Biochemist: The target is a SiaC family regulatory phosphoprotein domain-containing protein from Bacteroidota.

Target sequence: MENLHLEGSAKTPSIHFDAISGKLELKGRSIPENSVEFYKPLNDWIDAYGKEPIAETSVDVKLEYFNTSSSKCILDLFKKLEAISGSKTNVTVNWYFEEDDEDMEEAGQDYQAIISLPFKIIEVEEI

Starting minibinder: SEREREERRKMLRRLLKFARLAVGYRDFISKKEAYELLENKFEKLGVKDEWLREKAREVIDPVQ

Predicted complex (target, then binder):
């Protein structure tokens, strides 16, 4: 299946979902005017990928910031990843946060507490 | 004090944010499980204030 590649903007993260390597990356800022519309192709991609995934899937979430509507869309994205995780692929989430960004750290910890995927919280100097 | 009131407001916002996420996941978990997630958050943050705890619980089951 084809990879998903979206260029980032001031209001939307860059997206690099690679079915061959099993590496899925979101990077940047997520404050789209229509969060449901922005995240729909990501959800559709994950549904298609989950039919014949690679054995190990890693999800790198490198968000500097996200708004409330994106927060719900990100939760739904994690639900989808949880649904495809199992006998065909092992999904791990790596949540990155900048040093001193207490809000982004707690956001990752909150998702980690709620979803049942392996979930690492990773501090970096900058996203 | 004003510092204490601000700390309480900050804690309330954190708890309400978490409770809303737990409710959003409710389609795949029961109300009982959502309350358990919230109780674990209270324990993690050391929240003993019953008013704060009750306000957060209201997000999961606001009105019958």

Structural biologist: Every structure and every effect on binding here is a model's prediction, not a measurement.

Biochemist: What does R14K, in the binder's first helix, do?

Structural biologist: It is predicted to weaken binding greatly. R14 forms a salt bridge with the target's E106, whereas lysine only rests against it. The charge is unchanged, so arginine's longer reach and broader charged tip probably matter.

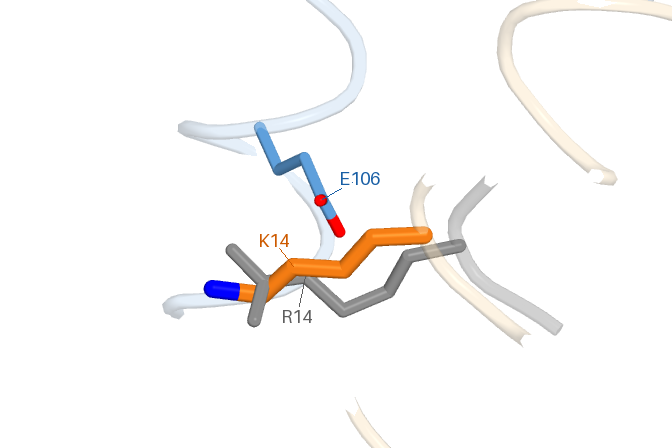
R14K beside the target's E106, with the old side chain gray, the new one orange and target residues blue. Each close-up shows one of several predicted models, with close polar atoms joined by dashes; the discussion ignores those that don't recur across predictions.

Biochemist: And L21R+F28E, on the same helix?

Structural biologist: Predicted binding is far weaker. L21 nestles against the target's L75, Y111 and I114, and F28 lies against its K79, but the mutant cannot be placed reliably. Burying arginine's charge in that greasy patch is a plausible cause, though F28E may contribute.

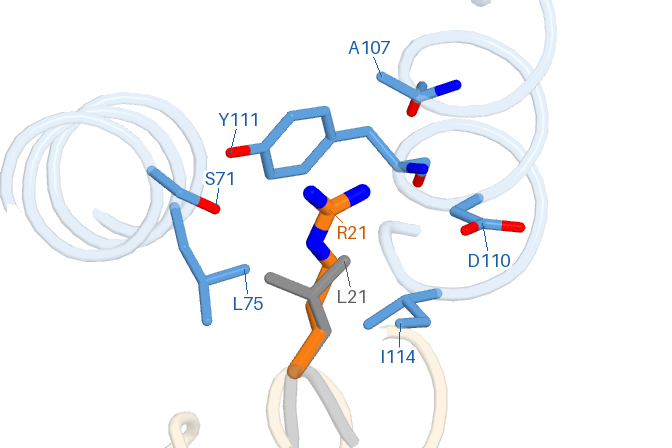
L21R overlaid on the earlier design's position, near target residues including L75, Y111 and I114.

Biochemist: What about A22V?

Structural biologist: This is predicted to strengthen binding, and becomes the running best. Alanine in the first helix only grazes the target's I114, while valine sits snugly against it. Its extra methyl groups likely fill a small hydrophobic gap.

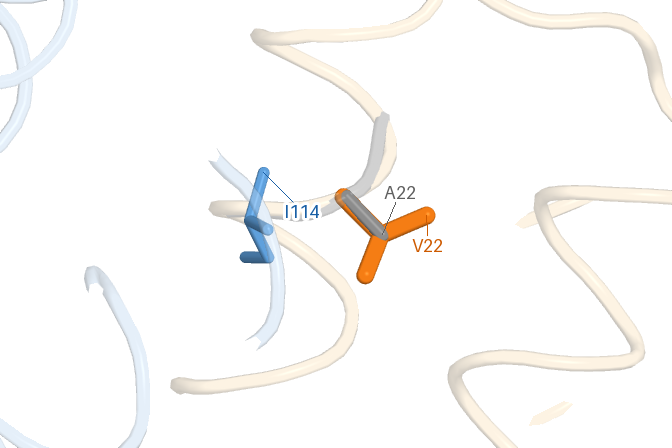
A22V next to the target's I114.

Biochemist: How does K10D+R20N+K44F fare?

Structural biologist: Predicted binding is stronger, so all three carry forward. Binder positions 10 and 20 make no lasting target contact before or after. In the second helix, K44 hydrogen-bonds to the target's Q109, which phenylalanine merely brushes. Meanwhile the binder's R13 gains a salt bridge to the target's D103. That may help, but no single mutation can take the credit.

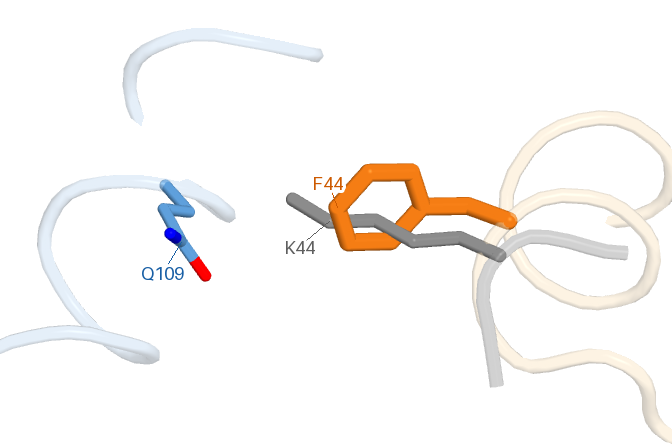
K44F beside the target's Q109.

Biochemist: What happens with F28Q+Y35R?

Structural biologist: The pair is predicted to boost binding and joins the running best. Glutamine leans on the target's K79 as phenylalanine does, and position 35, in the second helix, has no stable target contact either way. The contacts don't explain the gain.

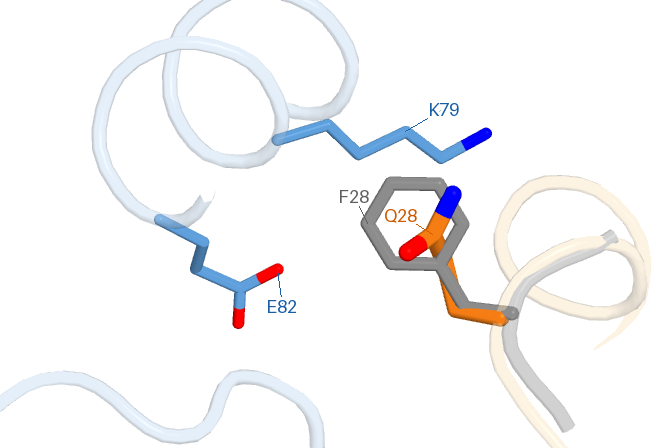
F28Q with the target's K79 and E82.

Biochemist: And F18Y+L21G?

Structural biologist: By the model, this mutant is far less likely to bind, with no dependable bound arrangement. In the running best, F18 in the first helix presses on the target's D110 and I114. Tyrosine adds a polar hydroxyl there, while glycine removes L21's hydrophobic side chain and tends to loosen helices. Either could be responsible.

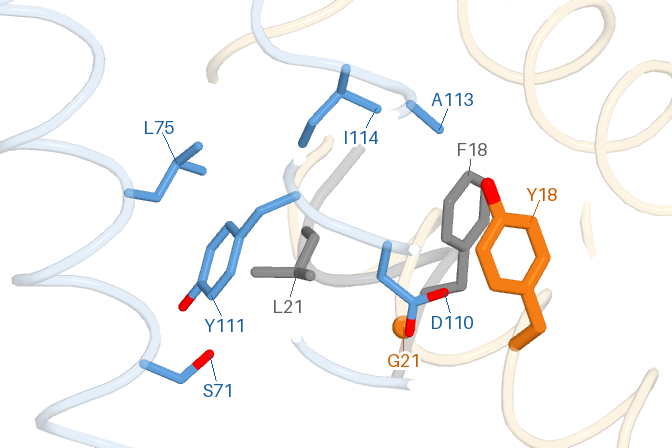
F18Y+L21G among target residues including L75, D110, Y111 and I114.

Biochemist: What does V22P+R35Y do?

Structural biologist: It is predicted to diminish binding sharply, leaving the binder's placement uncertain. R35Y restores a residue that earlier designs tolerate, so I suspect proline. It replaces the valine against the target's I114 and lacks the backbone amide hydrogen that a helix needs at this point.

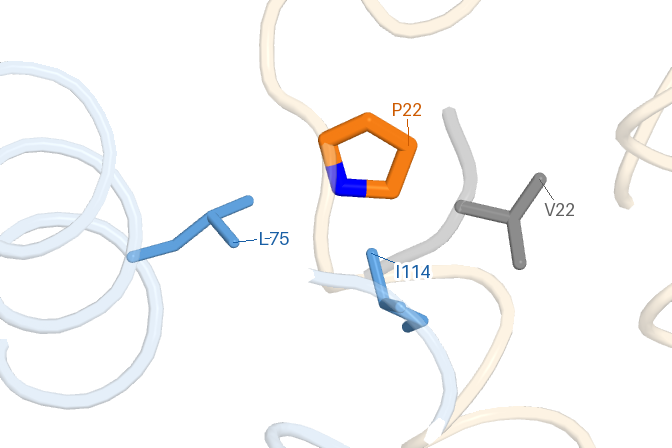
V22P superimposed on the earlier design's position, with the target's L75 and I114.

Biochemist: How about D27E?

Structural biologist: Predicted binding is weaker. In the running best, D27 on the first helix forms a salt bridge with the target's K79, but glutamate holds no consistent contact. One extra methylene apparently puts the same charge out of position.

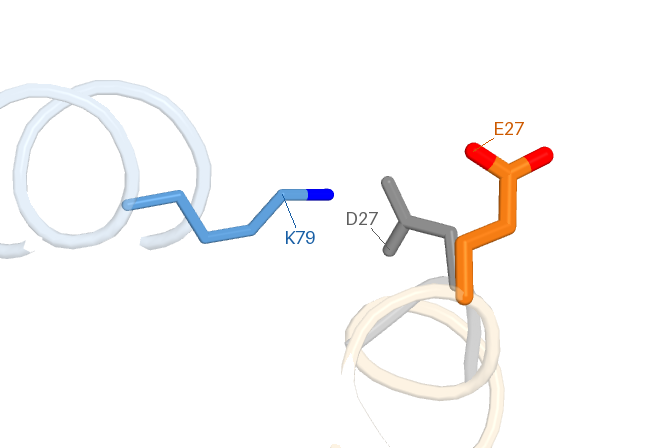
D27E near the target's K79.

Biochemist: And Q28K+F44Y+P62A?

Structural biologist: Predicted binding is essentially unchanged, so the running best stays. Lysine keeps glutamine's contact with the target's K79, tyrosine skims its Q109 just as phenylalanine does, and binder loop position 62 has no regular target contact. These sites seem tolerant, although opposing effects could cancel.

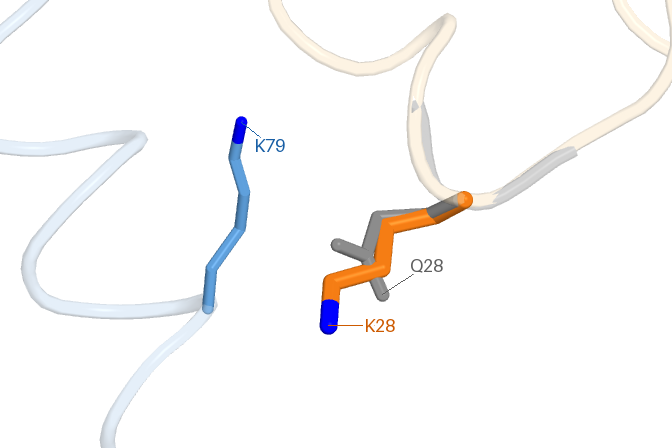
Q28K alongside the target's K79.

Biochemist: What comes of F18L+Y25M+Q28M?

Structural biologist: Predicted binding is much weaker, and no trustworthy complex emerges. Y25, in the first helix, lies across the target's L75, K79, E82, I114 and I115 and hydrogen-bonds to E82. Methionine has neither its ring nor its hydroxyl, and F18L removes another ring. Those losses look costlier than changing position 28, though the effects aren't separated.

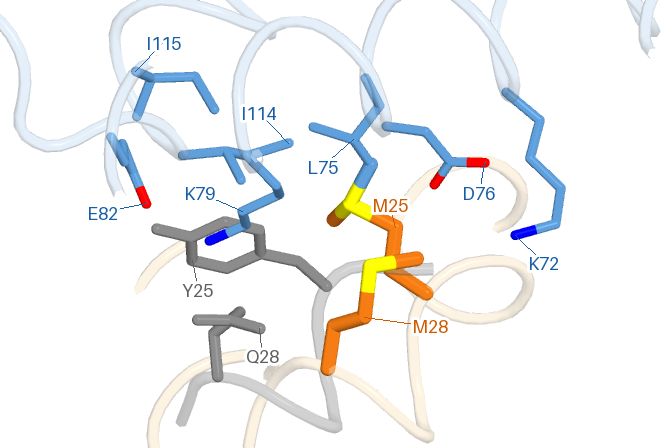
Y25M+Q28M with target residues including L75, K79, E82 and I115.

Biochemist: What about F18H?

Structural biologist: It is predicted to weaken binding severely, with no clear docking position. Histidine is aromatic too, but smaller and more polar. The surface formed by the target's D110 and I114 seems to need phenylalanine's larger, nonpolar face.

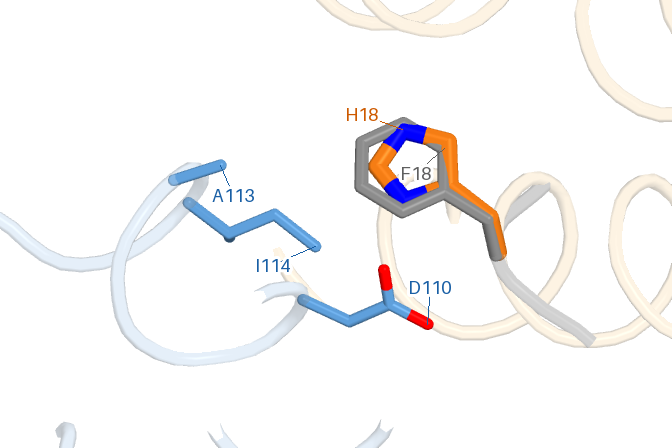
F18H overlaid on the earlier design's position, beside the target's D110, A113 and I114.

Biochemist: And F18H+G24M+F44Y?

Structural biologist: The model makes this mutant far less likely to bind and cannot place it with confidence. F18H alone is similarly damaging, so we learn little about the others. Methionine might crowd the spot where G24, in the first helix, makes a backbone hydrogen bond to the target's K79.

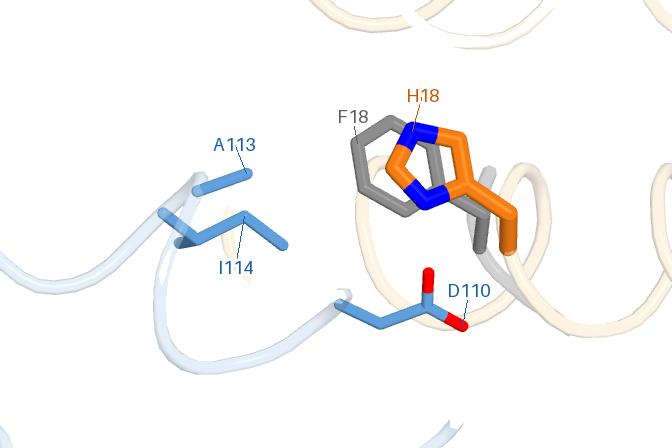
F18H with the target's D110, A113 and I114.

Biochemist: How does L21A fare?

Structural biologist: It is predicted to diminish binding greatly, and the bound arrangement becomes uncertain. Alanine suits helices, so the likely problem is lost bulk: a methyl group cannot fill leucine's space among the target's L75, Y111 and I114.

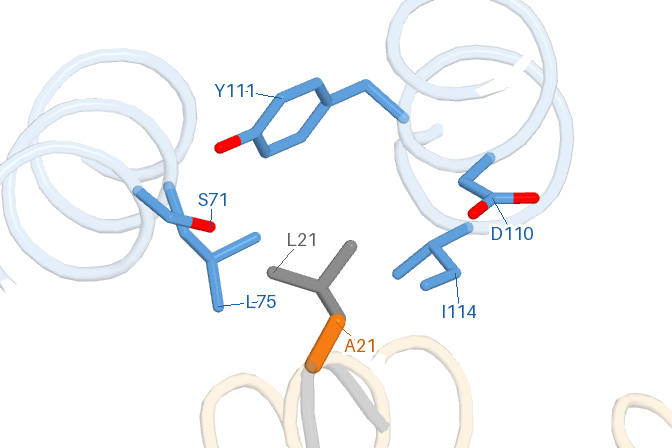
L21A superimposed on the earlier design's position, near target residues including L75, Y111 and I114.

Biochemist: What happens with V22I+Y25M+K41I?

Structural biologist: Predicted binding is far weaker, with no reliable fit. K41, in the second helix, forms salt bridges with the target's E106 and D110, which isoleucine cannot do. Y25 also loses its ring and hydroxyl, and position 22 grows beside the target's I114. The blame can't be apportioned.

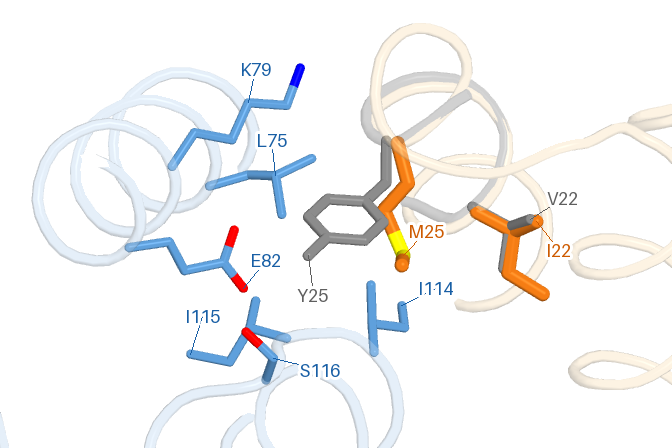
V22I+Y25M among target residues including L75, E82, I114 and I115.

Biochemist: And G24L+K41F+I60V?

Structural biologist: This is predicted to weaken binding drastically. Leucine touches the target's K72 in place of glycine's backbone bond to K79. Phenylalanine meets the target's A113, giving up lysine's bridges to E106 and D110. Position 60, in the third helix, has no persistent target contact either way.

Elsewhere, the binder's R13 switches from the target's D103 to E106, R14 gains bonds to the target's Q109 and D110, and Y25 stops packing against the target's E82. This suggests a shifted interface whose new contacts don't repay the losses.

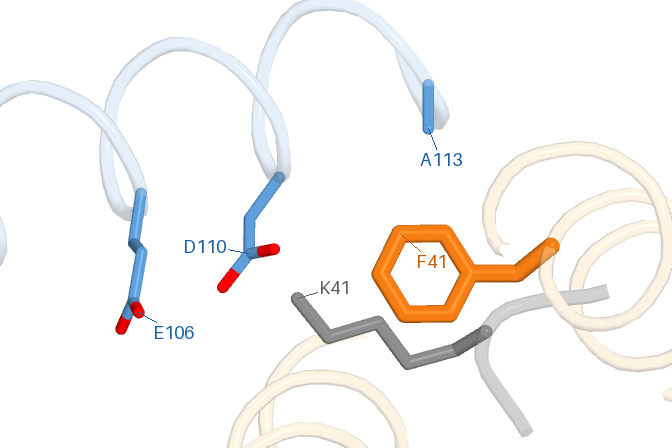
K41F near the target's E106, D110 and A113.

Biochemist: What does R14H+V22L+F44S do?

Structural biologist: It is predicted to diminish binding. Histidine still touches the target's E106 and hydrogen-bonds to it and D110, but arginine's salt bridge is gone. Leucine keeps valine's contact with the target's I114, while serine loses the faint touch on Q109.

The binder's K17 gains a bridge to E106 and its F18 reaches the target's A113, but its R13 and K41 lose their bridges to D103 and E106, respectively. Poorer charge pairing may explain the result.

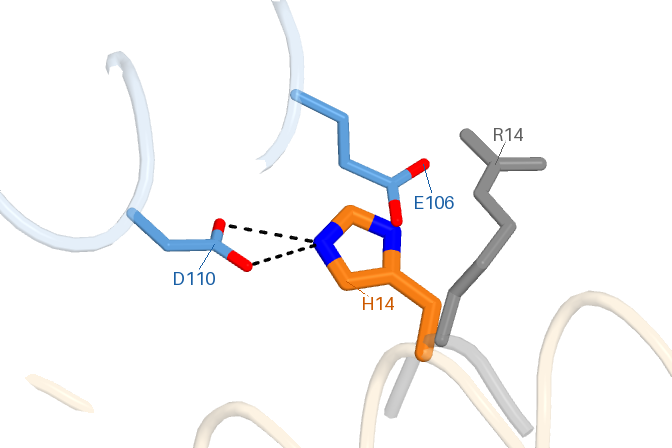
R14H beside the target's E106 and D110.

Biochemist: How about G24W+K41Y+L45Y?

Structural biologist: By the model, it is much less likely to bind, and no convincing complex forms. Tryptophan may clash where glycine approaches the target's K79, and K41Y removes the charge facing its E106 and D110. L45, in the second helix, only grazes E106. Any of the three could contribute.

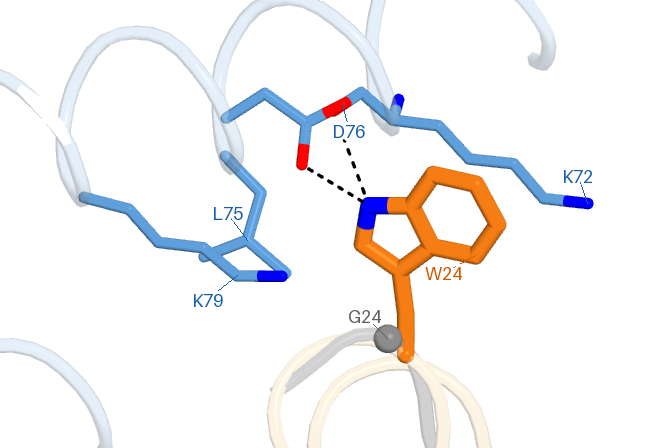
G24W with the target's K72, L75, D76 and K79.

Biochemist: Which design is best overall?

Structural biologist: The one carrying K10D+R20N+A22V+F28Q+Y35R+K44F. Its predicted binding is far stronger than the starting design's, and its interface is modelled with confidence.

Final sequence: SEREREERRDMLRRLLKFANLVVGYRDQISKKEARELLENKFEFLGVKDEWLREKAREVIDPVQ

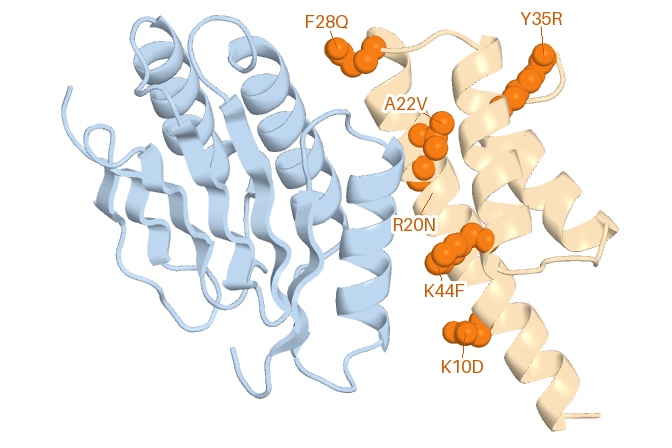
The final complex, with the target pale blue, the binder pale orange and side chains that differ from the start as orange spheres.

Biochemist: So what does this target want from a binder?

Structural biologist: The predictions favor a helix that covers the target's L75, Y111, I114 and I115 with well-fitted hydrophobic side chains: phenylalanine at binder position 18, leucine at 21, valine at 22 and tyrosine at 25, which also hydrogen-bonds to the target's E82. The binder's L37 adds a contact with I114 from the second helix. Single mutations support the choices at 18, 21 and 22, while the case for 25 rests on combinations.

Around that patch, they favor complementary charges with suitable reach: the binder's R13, R14 and K41 facing the target's acidic D103, E106 and D110, and the binder's D27 facing K79. Positions 28 and 44 appear more forgiving.

They argue against shrinking L21, making F18 more polar, or assuming that a same-charge swap at 14 or 27 is harmless. Less directly, they disfavor a charge at 21, proline at 22, bulk in place of G24 and losing K41's charge.